Shaping a nanobody against TnpV

The target is the transposon-encoded protein TnpV from Thomasclavelia cocleata, and its site poses a problem of mixed chemistry. Charged side chains lie beside hydrophobic ones on a largely helical surface, so a binder has to cover the oily parts without burying charges that lack partners. The structures and outcomes described here come from a structural model and, though plausible, are unverified by experiment.

Target sequence: MINKDNTNNKIQFEKIGDIYYPVFNDMQPSLGFYAKKRKEYLKKYYPHQYVQLLKDKQYKKRLFILNCYCEQLYQKRKEKILKRYTTISKTQLKNISTEIQMNTLNEYVYQTKEVIFDGKDFKISE

Starting nanobody, the first working design: QVQLVESGGGLVQAGGSLRLSCAASESLSNFYFMGWFRQAPGPEREFVATIFISSGRAYYRNSVKGRFTISRDNAKNTVYLQMNNMKPEDTAVYYCAAERSLLSEPDDLSDYWGQGTQVTVSS

In silico complex, binder last:
């Protein structure tokens, strides 16, 4: 049971593997950083693809899930790197955090293929 | 499924050099980072060097910066650690580690590790 409350304004989370994902309802949650970057990228560079995706009723949900996944991945990667460096400088940490953010953007956001959640895993479309 | 195979370890005198190799069983482009860690007797496994595959930028433990260089050869699916001006405190088992990029397959939250290669620096 994901949500026992009858109000449609509550956001609940479910765990799939080691990652927590928000459960979607009729609410339209605000876009996060990675979702906004994804929309900007497609709208600017691949507008035909973007228009076709807007016709897909599940697109907003996929954008929201993508954003949550990217934020969690960024934090997990950052935490692992911090544990590995015993003598990291502030300059190195800033540079590494930027590396992690750019890698997350390049992996999931700055590409034409859609990341699709199939109920268990994220998959990159063909 | 990803296999990492280290080679190049051995005995070297202080001030000498060794080059470690880590051959991956698949394209390096499938990884977001690869790196080297080491474990001396007693202490925990410590970070040595890493390379972010997309950018090619490298980051080092302070004590090896200027002496060690991490590099890659994408054609051979191999990452290298060039160790110069070696000191007895560099004696350890050196491990190659990698983390997969999610663009290549479903998220694998585990690191991949090689079995390690012994490096011994005699005084």
């Amino acid at each position: 049971m994901i949500n026992k409350d009858n109000t449609n304004n509550k956001i609940q989370f479910e765990k799939i593997g080691d990652i927590y994902y928000p459960v979607f309802n009729d609410m339209q949650p605000s876009l996060g950083f990675y979702a906004k970057k994804r929309k900007e990228y497609l709208k600017k560079y691949y507008p035909h693809q973007y228009v076709q995706l807007l016709k897909d009723k599940q697109y907003k949900k996929r954008l929201f899930i993508l954003n949550c996944y990217c934020e969690q991945l960024y934090q997990k990667r950052k935490e692992k790197i911090l544990k590995r460096y015993t003598t990291i400088s502030k300059t190195q940490l800033k540079n590494i955090s930027t590396e992690i953010q750019m890698n997350t953007l390049n992996e999931y956001v700055y590409q034409t293929k859609e990341v699709i959640f199939d109920g268990k895993d994220f998959k990159i479309s063909e | 499924q990803v296999q990492l195979v280290e080679s190049g370890g051995g005995l070297v005198q202080a001030g000498g050099s060794l080059r470690l190799s880590c051959a991956a069983s698949e394209s390096l482009s499938n990884f977001y980072f690869m790196g080297w860690f080491r474990q001396a007797p007693g202490p925990e496994r410590e970070f040595v060097a890493t390379i972010f595959i997309s950018s090619g930028r490298a980051y080092y433990r302070n004590s090896v910066k200027g002496r060690f260089t991490i590099s890659r050869d994408n054609a051979k699916n191999t990452v290298y650690l060039q160790m110069n001006n070696m000191k007895p405190e560099d004696t350890a088992v050196y491990y190659c580690a990698a983390e997969r990029s999610l663009l290549s397959e479903p998220d694998d939250l585990s690191d991949y590790w090689g079995q390690g290669t012994q490096v011994t620096v005699s005084s």

Residues are numbered sequentially along each chain, not by an antibody scheme. All substitutions are in the binder.

Trial 1. What do Phe52 to Ile and Arg57 to Pro, both in CDR2, do to affinity?

Prediction: They reduce it sharply. Phe52 rests against target Ile96 and Glu99, and Arg57 forms a salt bridge with that glutamate. The variant has no reliable placement on the target. Losing the flat ring may matter, as may proline's constraint on the backbone.

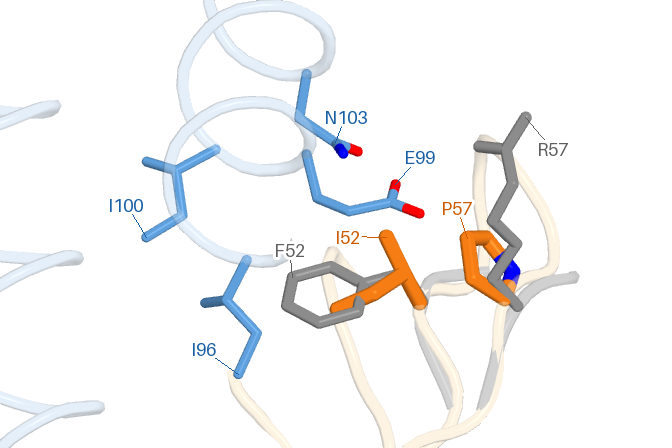
Phe52 to Ile and Arg57 to Pro, overlaid on the earlier pose near target Ile96 and Glu99, with old side chains gray, new ones orange and target residues blue. Only one of the repeated predictions is pictured each time, with dashes for its possible hydrogen bonds; the text counts only contacts that most of the models share.

Trial 2. Are Tyr32 to Ala in CDR1 and Pro106 to Arg in CDR3 worth making?

Prediction: Probably not; binding falls steeply. Tyr32 lies against target Arg77 and Asn103, while Pro106 has no steady partner. No convincing complex emerges. Alanine may be too small to cover that patch, but the arginine could also be responsible.

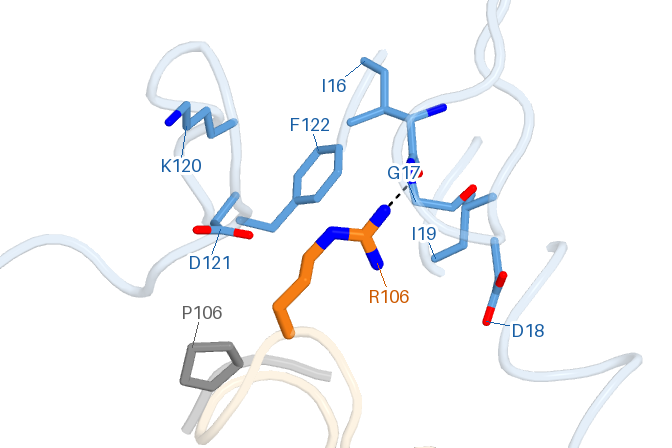
Pro106 to Arg near target Asp18, Ile19 and Phe122.

Trial 3. Do Tyr59 to His in CDR2 and Leu109 to Arg in CDR3 make the association less stable?

Prediction: Yes, much less stable. Tyr59 covers target Asn95, Ile96 and Glu99 and hydrogen-bonds to the last, whereas histidine keeps only Ile96. Arg109 gives up leucine's contact with target Lys76, and binder Asn62 loses its hydrogen bond to target Thr87. New contacts with target Lys80 and Ile81 apparently cannot compensate.

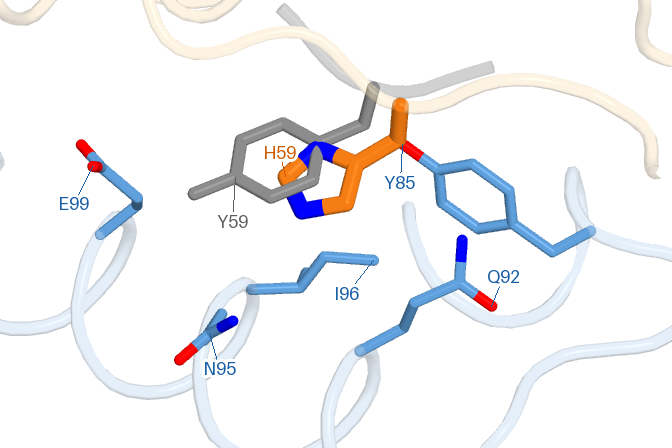
Tyr59 to His beside target Asn95, Ile96 and Glu99.

Trial 4. If Tyr59 to Ser and, in CDR3, Leu103 to Ile were adopted, would they be worth keeping?

Prediction: No, binding declines greatly, and the variant cannot be placed with confidence. Leu103 only grazes target Tyr108, so suspicion falls on position 59, where serine retains a hydroxyl but lacks tyrosine's reach and broad surface.

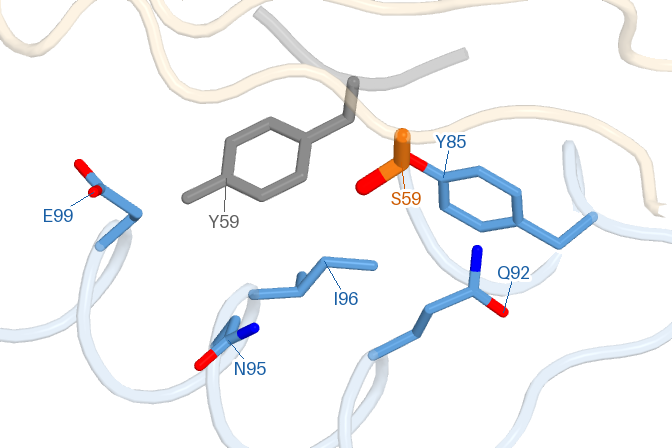
Tyr59 to Ser beside target Asn95, Ile96 and Glu99.

Trial 5. Imagine the working design with Asp107 to Glu and Leu109 to Glu in CDR3. How would its affinity compare?

Prediction: Much lower. Asp107 brushes target Ile19, and Leu109 leans on target Lys76. A glutamate might seem a natural partner for that lysine, but no dependable pose results, leaving the cause unclear.

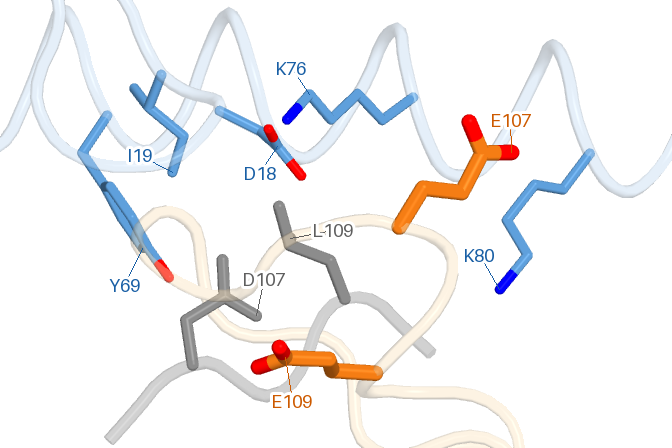
Asp107 to Glu and Leu109 to Glu, overlaid on the earlier pose near target Ile19 and Lys76.

Trial 6. What happens to affinity with Ser54 to Met and Arg57 to Asn in CDR2?

Prediction: It rises, and this becomes the working design. Serine scarcely reaches target Asn103 and Asn106, while methionine settles against both and against target Met102. Asn57 replaces the salt bridge to target Glu99 with a hydrogen bond. The long, flexible methionine plausibly helps by burying more surface, although neither substitution is tested alone.

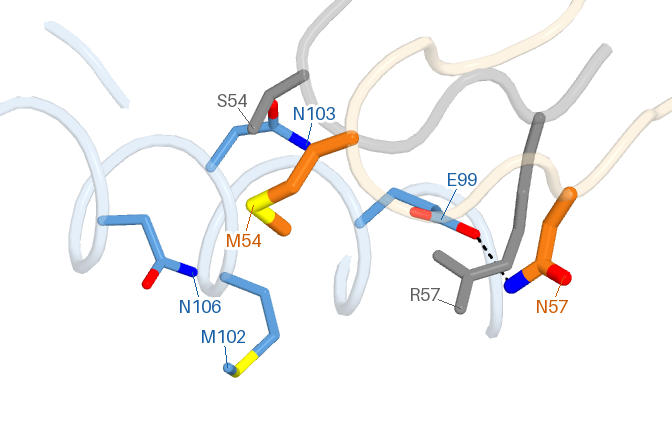
Ser54 to Met and Arg57 to Asn with target Glu99, Met102, Asn103 and Asn106.

Trial 7. Consider Tyr32 to Gln with Met54 to Tyr. Is the pair worth it?

Prediction: Probably not; a large loss of binding is expected. Gln32 touches and hydrogen-bonds to target Arg77 but drops tyrosine's contacts with target Ile100 and Asn103. Tyr54 merely skims target Asn103, suggesting that a rigid ring cannot follow the surface as methionine does.

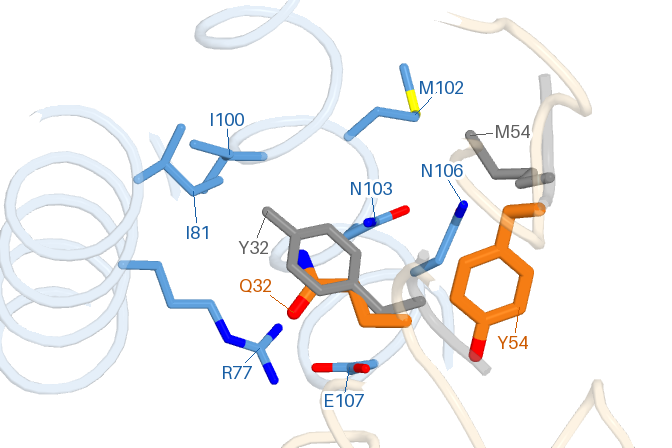
Tyr32 to Gln and Met54 to Tyr with target Arg77, Met102 and Asn103.

Trial 8. Do Thr50 to Met and Phe52 to Leu in CDR2, with Pro106 to Ala, destabilize the association?

Prediction: Yes, severely. In the working design, Thr50 hydrogen-bonds to target Tyr85, Phe52 meets target Ile81, Ile96 and Glu99, and Pro106 now sits against target Tyr69 and Phe122. The variant finds no credible pose. A hydroxyl and two rings disappear together, so the blame cannot be divided.

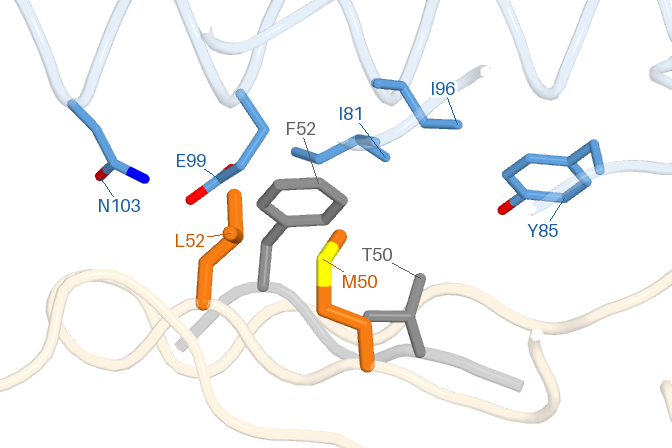
Phe52 to Leu and Thr50 to Met near target Ile81, Tyr85 and Ile96.

Trial 9. Would Ser101 to Ala, Leu102 to Gln and Asp107 to Asn, all in CDR3, be worth keeping?

Prediction: Not especially; binding barely changes, and they are not carried forward. Ala101 firms up serine's faint contacts with target Arg77 and Glu107, Gln102 lies on target Tyr108 as leucine does, and Asn107 gains a hydrogen bond to target Gln72. Binder Met54, however, loses contact with target Asn103. Gains and losses may cancel.

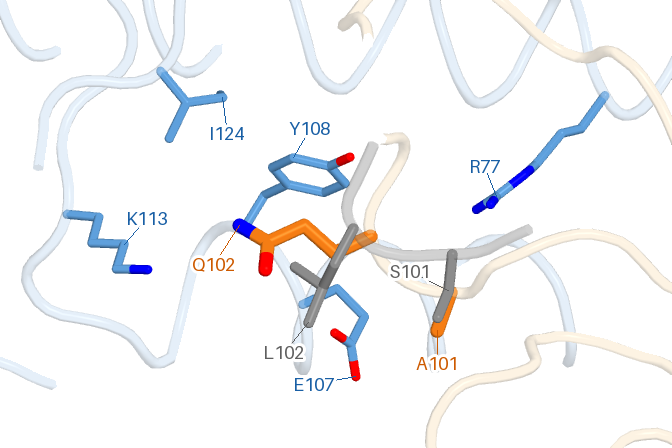
Leu102 to Gln and Ser101 to Ala near target Arg77, Glu107 and Tyr108.

Trial 10. Picture a version differing only by Met54 to Ser, Leu102 to Gly and Leu109 to Ala. How would its affinity compare?

Prediction: Far lower. Ser54 trades methionine's packing for a hydrogen bond to target Asn103. Gly102 leaves target Tyr108 and bonds through its backbone to target Lys76, while Ala109 loses leucine's contacts with target Leu73, Lys76 and Lys80. Binder Tyr59 also parts from target Glu99. The new hydrogen bonds seem a poor exchange for so much packing.

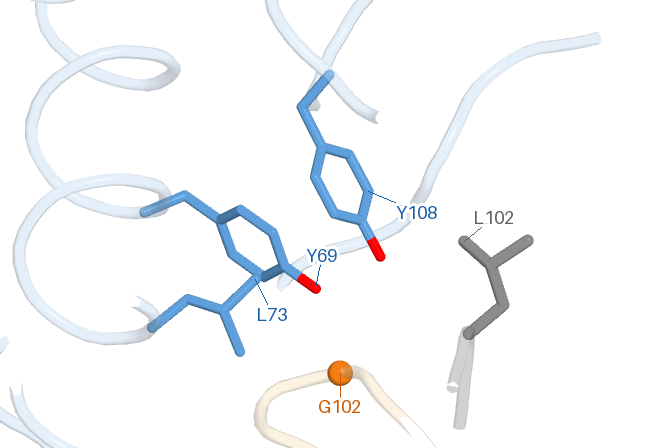
Leu102 to Gly near target Leu73 and Tyr108, with the old binder overlaid on the new pose.

Trial 11. What do Phe33 to Met in CDR1, Phe52 to Tyr and Leu102 to Phe do to affinity?

Prediction: They reduce it. Met33 loses a light touch on target Arg84 and Tyr85, while Phe102 keeps target Tyr108 and adds Glu107. Tyr52 retains target Glu99 but leaves Ile81 and Ile96, and binder Thr50 and Tyr59 also lose packing. The added hydroxyl may be unwelcome beside the isoleucines.

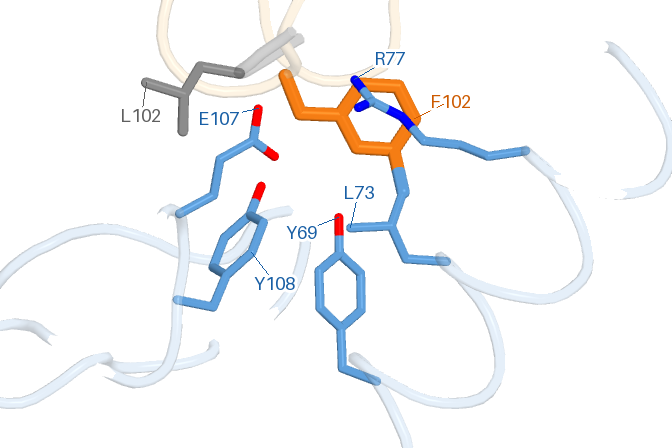
Leu102 to Phe near target Glu107 and Tyr108, with the old binder overlaid on the new pose.

Trial 12. Is it worth combining Phe52 to Arg with Asp111 to Asn in CDR3?

Prediction: Probably not; binding drops heavily, with no trustworthy pose. Asp111 forms salt bridges with target Lys80 and Arg84, which neutral asparagine cannot do. Arg52 would bring a charge to the target isoleucines that phenylalanine covers. Either could account for the loss.

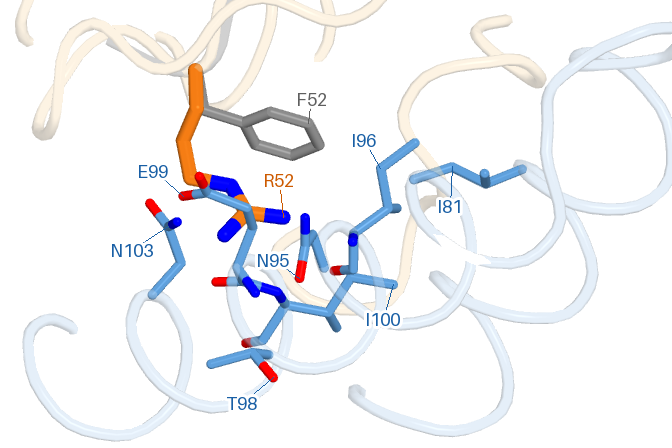
Phe52 to Arg, overlaid on the earlier pose near target Ile81, Ile96 and Glu99.

Trial 13. Does Tyr32 to Val, with Asp108 to Asn and Leu109 to Val in CDR3, make the association less stable?

Prediction: No, it becomes more stable, and all three join the working design. Val32 keeps target Arg77 and Asn103 but releases Ile100, which binder Phe52 picks up, while binder Phe33 reaches target Ile81. Asn108 hydrogen-bonds to target Asp121, where aspartate has no steady contact and may be repelled. Val109 makes no lasting contact, and binder Leu102 leaves target Tyr108. Better seating of the rings or relief of repulsion could explain the gain.

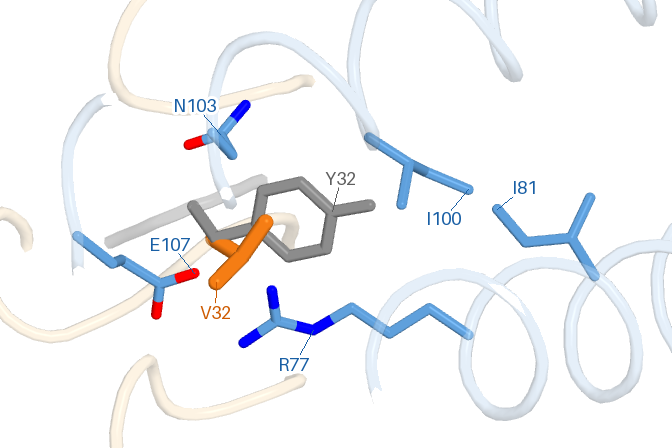
Tyr32 to Val near target Arg77, Ile100 and Asn103.

Trial 14. If Tyr59 to Ala and, in the binder's CDR3, Glu99 to Pro were adopted, should they stay?

Prediction: No, binding declines drastically, and the model cannot settle on a complex. Tyr59 spans target Gln92, Asn95, Ile96 and Glu99, while the binder's own Glu99 forms salt bridges with target Arg77 and Lys80. Alanine lacks the ring and proline the charge, so both may contribute.

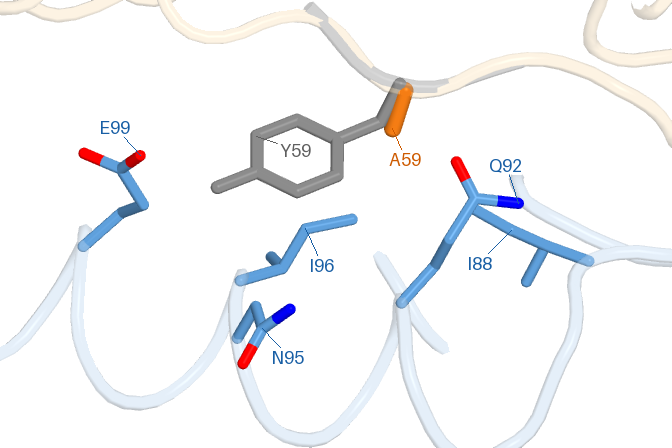
Tyr59 to Ala, overlaid on the earlier pose near target Gln92, Ile96 and Glu99.

Trial 15. Suppose the binder differs only by Glu99 to Trp and Ser101 to Phe. How would its affinity compare?

Prediction: Much lower, with no reliable pose. Tryptophan cannot replace the salt bridges to target Arg77 and Lys80, and phenylalanine may crowd the spot where serine meets target Glu107.

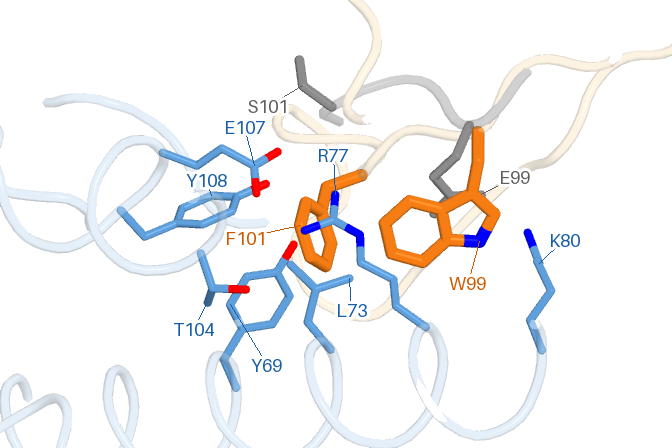
Ser101 to Phe and Glu99 to Trp, overlaid on the earlier pose near target Arg77, Lys80 and Glu107.

The best design overall carries Tyr32 to Val, Ser54 to Met, Arg57 to Asn, Asp108 to Asn and Leu109 to Val. It is predicted to bind far better than the start, with moderate confidence in the modelled interface.

Final sequence: QVQLVESGGGLVQAGGSLRLSCAASESLSNFVFMGWFRQAPGPEREFVATIFIMSGNAYYRNSVKGRFTISRDNAKNTVYLQMNNMKPEDTAVYYCAAERSLLSEPDNVSDYWGQGTQVTVSS

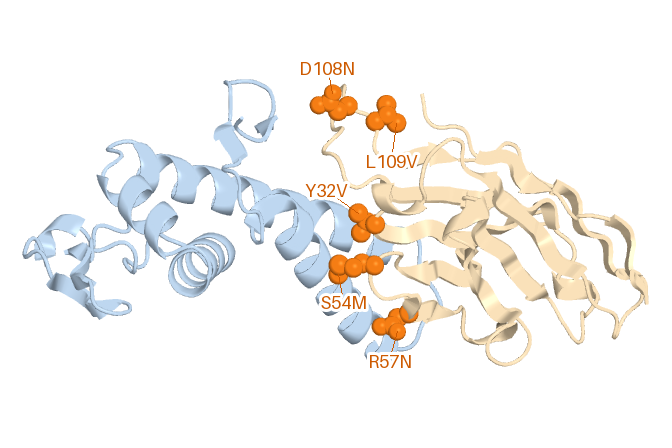
The final complex, with the target pale blue, the binder pale orange and side chains that differ from the start as orange spheres.

What does this target want? The predictions favor an aromatic center, with binder Phe52 on target Ile96 and Ile100 and binder Tyr59 along the same helix. Flexible Met54 extends that cover to target Met102, Asn103 and Asn106, while binder Phe37, Phe47 and Thr50 gather around target Tyr85. Compact, hydrophobic valine serves at binder position 32.

Around this center, they favor matched polar partners: acidic binder Glu99 and Asp111 facing target Arg77, Lys80 and Arg84, hydrogen-bond donors at binder positions 55, 57 and 59 facing target Glu99, and neutral Asn108 facing target Asp121. They argue against replacing the binder's Phe52, Tyr59 or Met54, removing its acids at 99 and 111, or putting a charge at 109. Because every trial combines substitutions, each of these preferences remains an inference.